# Tuning a nanobody against an HK97 gp10 family phage protein

An arginine flanked by two glutamates stands out on this HK97 gp10 family phage protein. It belongs to an otherwise acidic helix, which forms the binding site together with a short strand, glycine-containing loops, a second helix and the N-terminus. All structures and binding effects below were predicted by a model, and none is an experimental finding.

Target: MKEPTGKNEFQAVAKAGFGNFVKAVVDIKQGIMAVGGELHADEEALLVEREGSSRENTWGVNLYTEKSGDEFIEFDSMVNIKPAFGNRSRGIESPAIREQIKAIVRRLVKP

Starting nanobody: QVQLQESGGGLVQPGGSLRLSCAASGTSPSLYTMGWYRQAPGKERELVASIIGRSKTIYAESVEGRFTISRDNVKNTLYLQMNSLKPEDTAMYYCRDIILGSWGQGTQVTVSS

Computed backbone of the complex, before any changes:
């Protein structure tokens, strides 16, 4: 997704899938994300293959569509484990990257 | 870049049937999580049906039992079979790649006697 999208649409996708959240992969360089896939890995692959993303810039998150503030984004995905790029856990260890992701998500998800 | 092209719309009488198609083209198209949306005059665009991942489907309450979403991954084509059409189904119908947020151009469905 490259353009702001209403929160209601994310809630509909969550209901169709996991119930209360959607998986997303954010490209922090392009300021875009892929949302609503079954796996973060599939979303990342689509960004790489179809949007030209590089894996150093792609980060997996969970968006809890019924929550707000700091509870809206959970920084948790197997795709985040990439030691060659300085991240060794499922979380996102860099505060700077977490803030970039928050800014992109805030822009792309309209209340 | 993936491009989506809808077809199969038209004018039909109440109780009739139509089958909409959405052909995906461009670089490496993959129809993983897809949906059909519609927008009637003066209304918001709404989700009609979606396929989530490999086989999970969801339908709007207003179309459940009458519409069937399906996918042919060999042809990279998404379908919407619409049966028992009603005047309230009149709308522009859009195909969407839900993961990337890409839209087709739409195809008009008009149900009137």
């Amino acid at each position: 997704m490259k353009e702001p999208t209403g929160k209601n649409e994310f809630q509909a996708v969550a209901k169709a899938g996991f119930g209360n959240f959607v998986k997303a992969v954010v490209d922090i360089k392009q300021g875009i994300m892929a949302v609503g896939g079954e796996l973060h890995a599939d979303e990342e692959a689509l960004l790489v293959e179809r949007e030209g993303s590089s894996r150093e810039n792609t980060w997996g998150v969970n968006l809890y569509t019924e929550k707000s503030g700091d509870e809206f984004i959970e920084f948790d995905s197997m795709v985040n484990i990439k030691p060659a790029f300085g991240n060794r856990s499922r979380g996102i260890e860099s505060p700077a990257i977490r803030e970039q992701i928050k800014a992109i998500v805030r822009r792309l998800v309209k209340p | 870049q993936v491009q989506l092209q809808e077809s199969g719309g038209g004018l039909v009488q109440p109780g009739g049937s139509l089958r909409l198609s959405c052909a995906a083209s461009g670089t490496s198209p993959s129809l993983y999580t897809m949906g059909w949306y519609r927008q009637a005059p003066g209304k918001e665009r709404e989700l009609v049906a979606s396929i989530i991942g490999r086989s999970k489907t969801i339908y709007a309450e207003s179309v459940e039992g009458r519409f069937t979403i399906s996918r042919d991954n060999v042809k990279n084509t998404l379908y919407l079979q619409m049966n028992s059409l009603k005047p309230e189904d009149t709308a522009m119908y859009y195909c969407r790649d839900i993961i990337l947020g890409s839209w087709g151009q739409g195809t008009q469905v008009t149900v009137s006697s």

Numbering is sequential along each chain, without an antibody scheme. Mutations always refer to the nanobody, and each variant was made from and compared with the baseline, the best design up to that point.

## CDR2, CDR3 and their neighbours

Ser50→Arg and Ile58→Leu in CDR2, with Arg96→Ser in CDR3, were predicted to impair binding. Ser50 had grazed target Ala16, Ile58 had packed against it, and Arg96 had formed a salt bridge with target Glu9. Serine cannot supply that charge, but the variant could not be placed confidently, and no single mutation can be blamed.

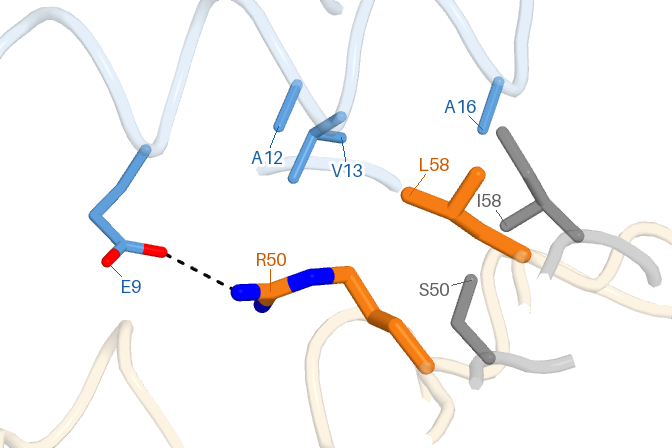
Ile58→Leu and Ser50→Arg near target Glu9, Val13 and Ala16, with old side chains gray, new ones orange and target residues blue. Only one of the repeated predictions is pictured each time, with dashes for its possible hydrogen bonds; some don't hold up in repeat predictions, and the text doesn't count them.

Combining Thr33→Arg in CDR1 with Ile99→Leu and Leu100→Phe in CDR3 diminished predicted binding. Thr33 had lain close to target Gly36 and Gly37. Ile99 had packed on target Ala34, Val35, Gly37 and Leu46 while pairing backbones with Val35. Its β-branched shape may suit that strand-like pairing, though no reliable pose emerged to check this.

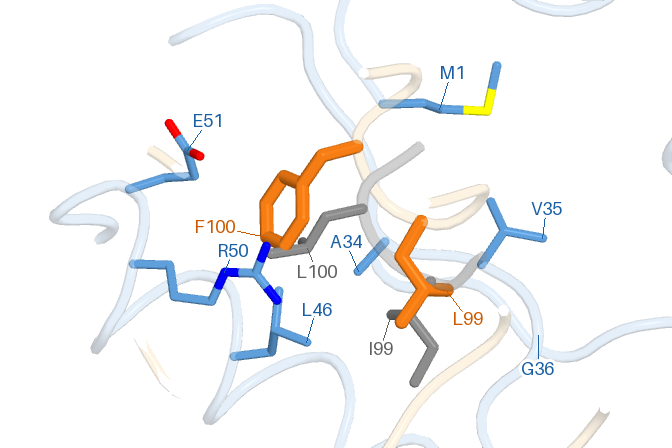
Ile99→Leu and Leu100→Phe with target Met1, Ala34, Val35, Leu46 and Arg50.

On its own, Leu100→Ser was predicted to impair binding. Leucine had rested against target Arg50 and made a backbone hydrogen bond with target Met1. The new pose was uncertain, but a small polar side chain would probably lose the packing.

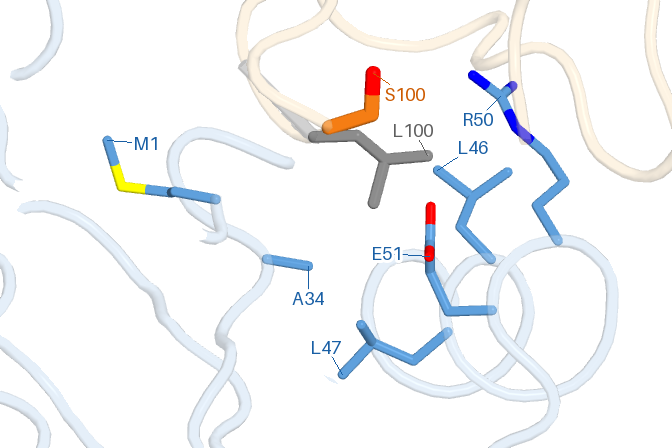
Leu100→Ser laid onto the baseline pose, with target Met1, Ala34, Leu46 and Arg50.

Leu100→Arg also diminished predicted binding, again leaving the pose unresolved. Length alone did not replace leucine, and a positive charge beside target Arg50 may be unwelcome. Both results suggest a preference for a nonpolar side chain.

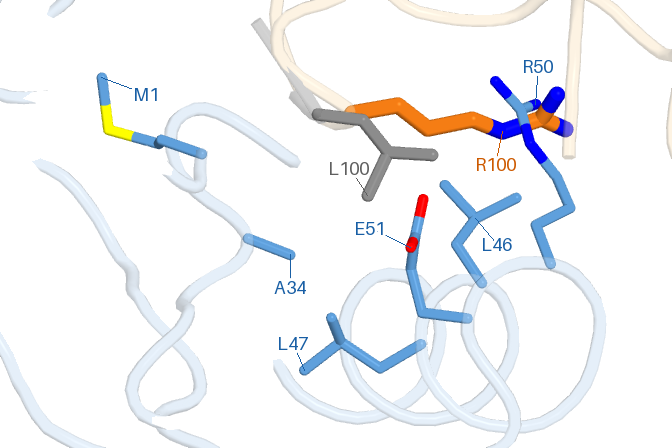
Leu100→Arg laid onto the baseline pose, with target Leu46, Arg50 and Glu51.

In CDR2, Arg54→Asn was predicted to impair binding. Arginine had formed a salt bridge with target Glu38. Asparagine is shorter and neutral, so losing that pairing is a likely cause, although the model found no convincing arrangement.

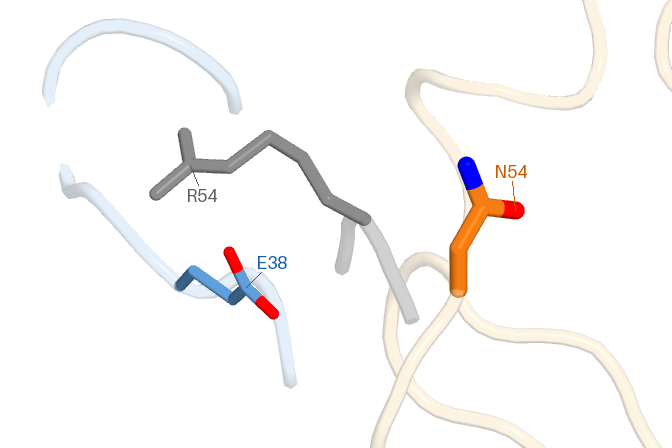
Arg54→Asn beside target Glu38.

Predicted binding diminished with Ser50→Trp and Lys56→Val in CDR2 plus Ile99→Phe in CDR3. Lys56 had packed on target Ala16 and hydrogen-bonded to the backbone of target Gly17, which a valine side chain cannot do. The two aromatics may also have crowded the interface, but the pose was too doubtful to tell. The starting design remained the baseline.

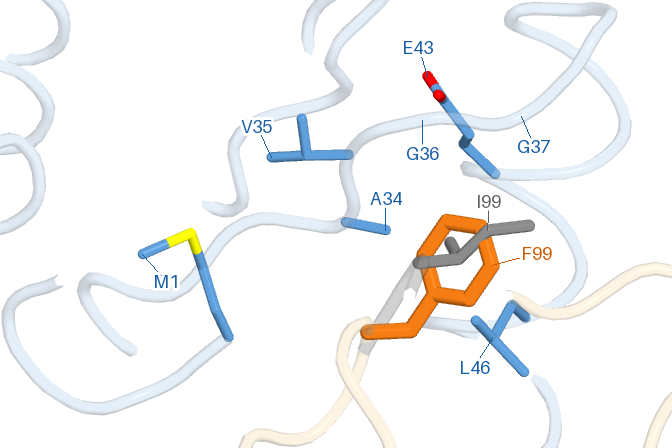
Ile99→Phe with target Ala34, Val35, Gly37 and Leu46.

## The loops around target Gly17 and Gly37

Leu31→Ile in CDR1 and Gly53→His in CDR2 were together predicted to boost binding greatly, and both were carried forward. Position 31 had no steady contact before or after. Gly53 had only brushed target Glu38, whereas histidine packed against target Gly17, Phe18, Gly37 and Glu38.

Glycines leave backbone exposed for a flat ring to lie on, so His53 is the likelier contributor, though it was never tested alone. The gain came despite binder Tyr32 losing its packing on target Glu38 and its hydrogen bonds to Glu38 and Asp42.

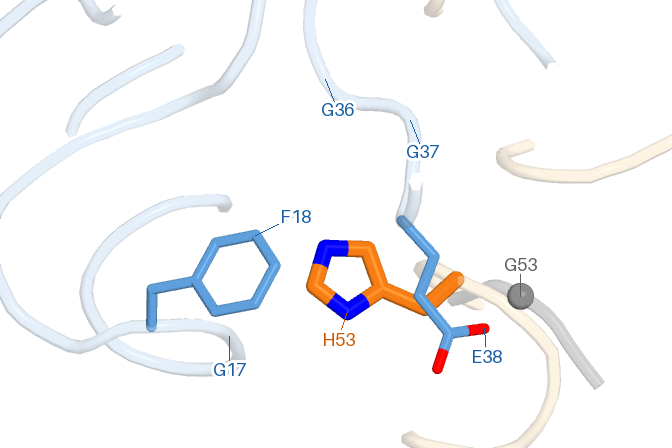
Gly53→His among target Gly17, Phe18, Gly37 and Glu38.

## CDR1, CDR3 and the acidic helix

Ser28→Gly in CDR1 was predicted to improve binding and joined the baseline. The backbone hydrogen bond from this position to target Arg50 persisted, while binder Asp97 lost its salt bridge to that arginine. The contacts do not explain the gain, though glycine may allow a more comfortable turn.

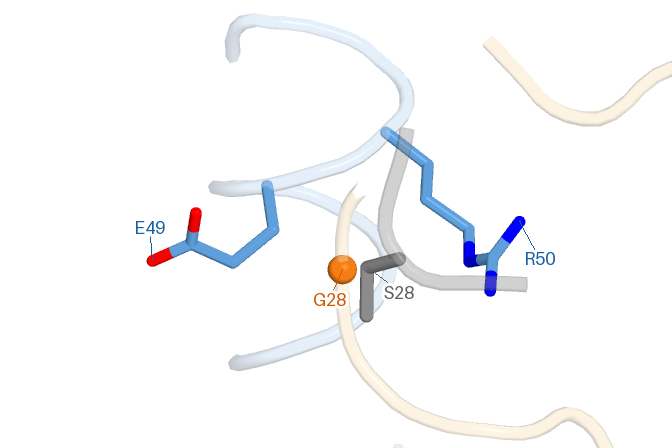
Ser28→Gly beside target Glu49 and Arg50.

With Ser30→Val and Ile31→Gln in CDR1 and Leu100→His in CDR3, predicted binding diminished sharply. Ser30 had made little contact, but Ile31 and Leu100 had both packed on target Leu46 and Arg50 in this baseline. Making both more polar plausibly weakened that patch, although no trustworthy pose was available.

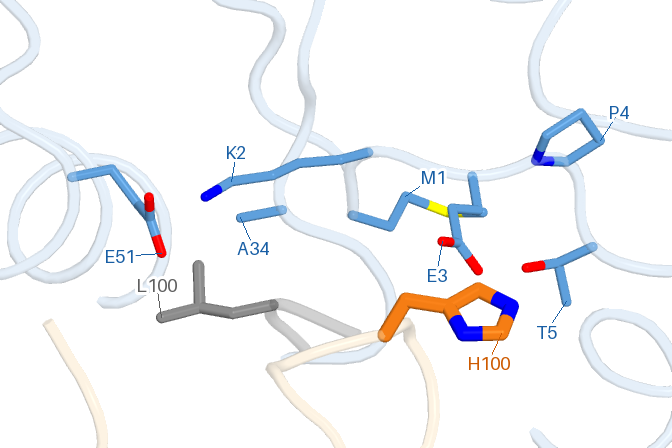
Leu100→His laid onto the baseline pose, with target Met1, Thr5, Ala34 and Glu51.

Ser30→Trp alone was predicted to impair binding. Serine had only skimmed target Leu46 and Arg50. Tryptophan packed on Arg50, but binder Ile31 lost its contact with Leu46, suggesting that the bulky ring unsettled the loop.

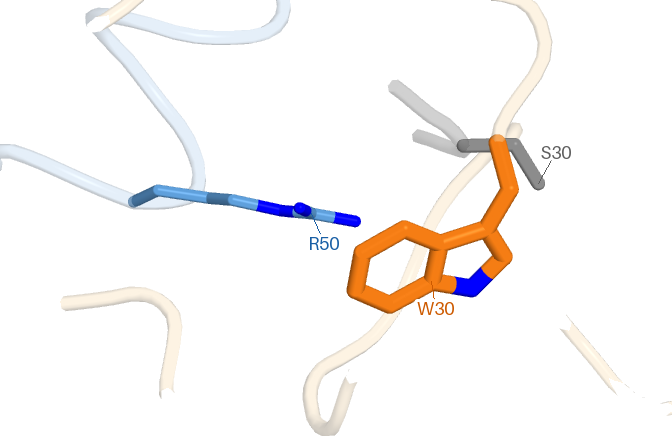
Ser30→Trp against target Arg50.

Tyr32→Pro, also in CDR1, boosted predicted binding and was kept. In this baseline, tyrosine had packed on target Gly37, Glu38 and Asp42, hydrogen-bonding to the Glu38 backbone and to Asp42. Proline merely grazed target Gly37 and Leu46.

Binder Gln1, Ile31 and Tyr37 also lost contacts, with target Arg50, Leu46 and Glu9 respectively. The contacts therefore cannot account for the improvement. Proline may instead stiffen CDR1 in a suitable shape.

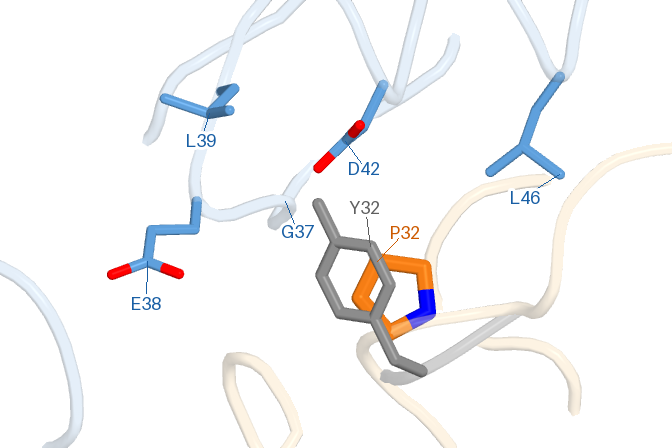
Tyr32→Pro near target Gly37, Glu38, Asp42 and Leu46.

Gly101→Ala in CDR3 left predicted binding essentially unchanged and was not kept. The added methyl packed on target Met1, which glycine had hardly reached. Binder Tyr37 regained its hydrogen bond to target Glu9, and binder Ile58 packed on target Ala12. However, Leu100 lost its packing on target Leu46, Leu47 and Arg50, perhaps cancelling those gains.

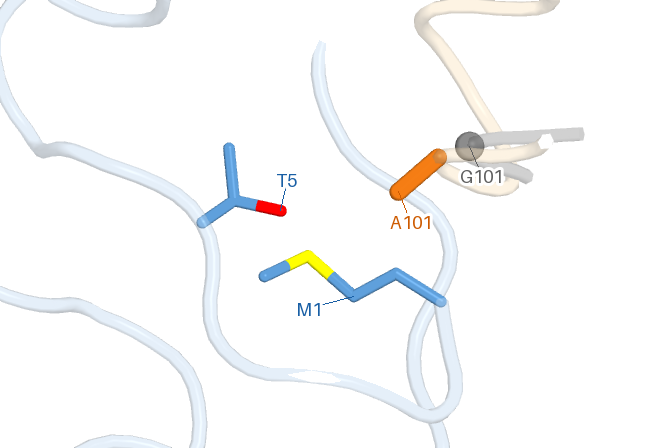
Gly101→Ala near target Met1 and Thr5.

The CDR1 pair Pro29→Arg and Pro32→Val was predicted to diminish binding. Pro29 had packed on target Ala45, Leu46 and Glu49, with a backbone hydrogen bond to Arg50. Arginine lost that bond but formed salt bridges with target Asp42 and Glu49, while Val32 stayed marginal. Exposed salt bridges often contribute little, and may not have offset removing two prolines or Leu100 losing contact with target Leu47 and Glu51.

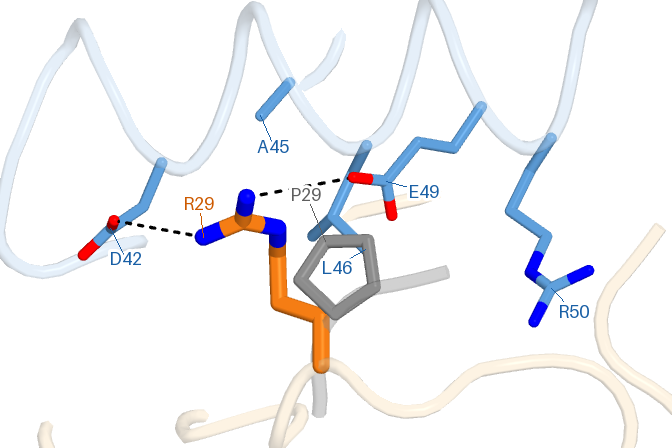
Pro29→Arg with target Asp42, Ala45, Leu46, Glu49 and Arg50.

Gly28→Arg with Pro29→Val made no appreciable difference to predicted binding, so the baseline stood. Valine kept proline's packing partners, and both new residues made backbone hydrogen bonds to target Glu49, replacing Pro29's bond to Arg50. Binder Arg54 and Asp97 gained salt bridges to target Asp42 and Arg50, while Ile31 and Leu100 each lost some packing. It looked like an even exchange.

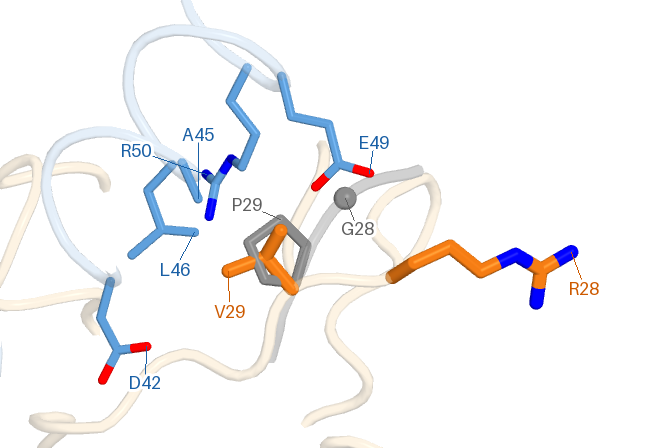
Pro29→Val and Gly28→Arg along target Ala45, Leu46, Glu49 and Arg50.

Gly28→Pro and Pro32→Arg in CDR1, with Arg96→Pro in CDR3, were predicted to impair binding severely. Gly28 and Pro32 had made only light contact, whereas Arg96 had paired with target Glu9. The mutations removed that charge and changed backbone freedom at all three positions. Any of this could have mattered, and the model could not settle on a pose.

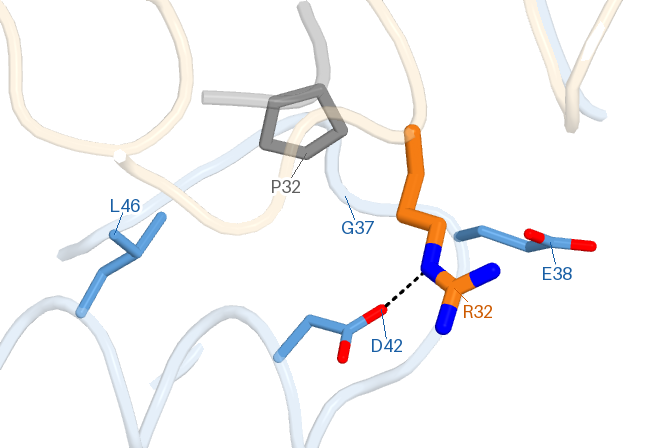
Pro32→Arg near target Gly37, Glu38, Asp42 and Leu46.

## Around target Gly36 and Ala16

Thr33→Ser in CDR1, with Ser55→Asn and Ile58→Val in CDR2, improved predicted binding, and all three were kept. Serine preserved threonine's hydrogen bond to the backbone of target Gly36. Position 55 still had no steady contact, and valine only brushed target Ala16, where isoleucine had packed.

Elsewhere, binder Gln1 regained its backbone hydrogen bond with target Arg50, and Arg54 formed a salt bridge with target Asp42. Smaller side chains may have let the nanobody settle differently, but their individual effects were not separated.

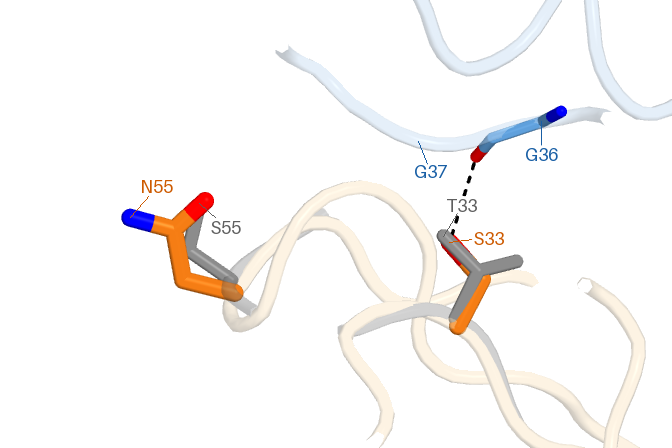
Thr33→Ser and Ser55→Asn, with target Gly36 and Gly37.

## What this target wants from a binder

That variant was the best overall, with a confidently modelled interface and a large predicted improvement in binding over the start. It carried Ser28→Gly, Leu31→Ile, Tyr32→Pro, Thr33→Ser, Gly53→His, Ser55→Asn and Ile58→Val.

Final nanobody: QVQLQESGGGLVQPGGSLRLSCAASGTGPSIPSMGWYRQAPGKERELVASIIHRNKTVYAESVEGRFTISRDNVKNTLYLQMNSLKPEDTAMYYCRDIILGSWGQGTQVTVSS

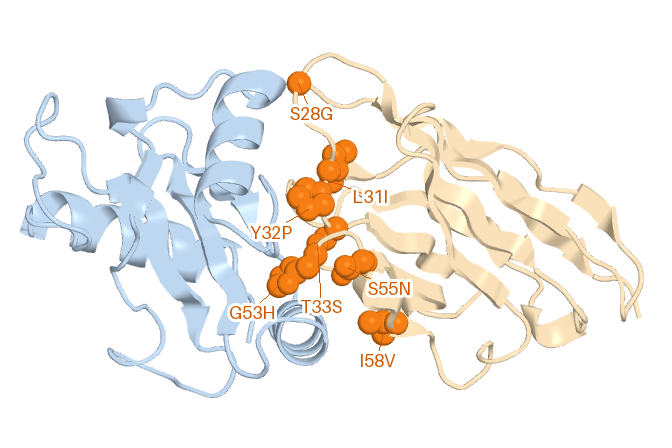
The final complex, with the target pale blue, the nanobody pale orange and side chains that differ from the start as orange spheres.

The predictions favor compact nonpolar side chains against the target's strand and acidic helix. Binder Ile99 and Leu100 covered target Ala34 and Leu46 while bonding through their backbones to target Val35 and Met1. Binder Pro29 lay along the helix, and Val2, Ile31 and Leu100 packed on target Arg50. That arginine also took backbone hydrogen bonds from binder positions 1, 28 and 29, and needed no salt bridge from Asp97.

At the target's glycine-containing loops, the predictions favor a ring such as histidine at binder position 53 and a small hydroxyl at 33. Binder Ile52 covered target Val13 and Ala16. Arginine is favored at 54, facing target Glu38 or Asp42, and probably at 96, facing Glu9, although 96 was only changed in combinations. In CDR1, Gly28 and Pro32 each improved predicted binding, possibly through loop shape.

The predictions argue against serine or arginine at binder position 100, asparagine at 54 and tryptophan at 30, and more tentatively against replacing Ile99. They also argue against adding positive charge simply because the helix is acidic, since no variant that introduced an arginine surpassed its baseline.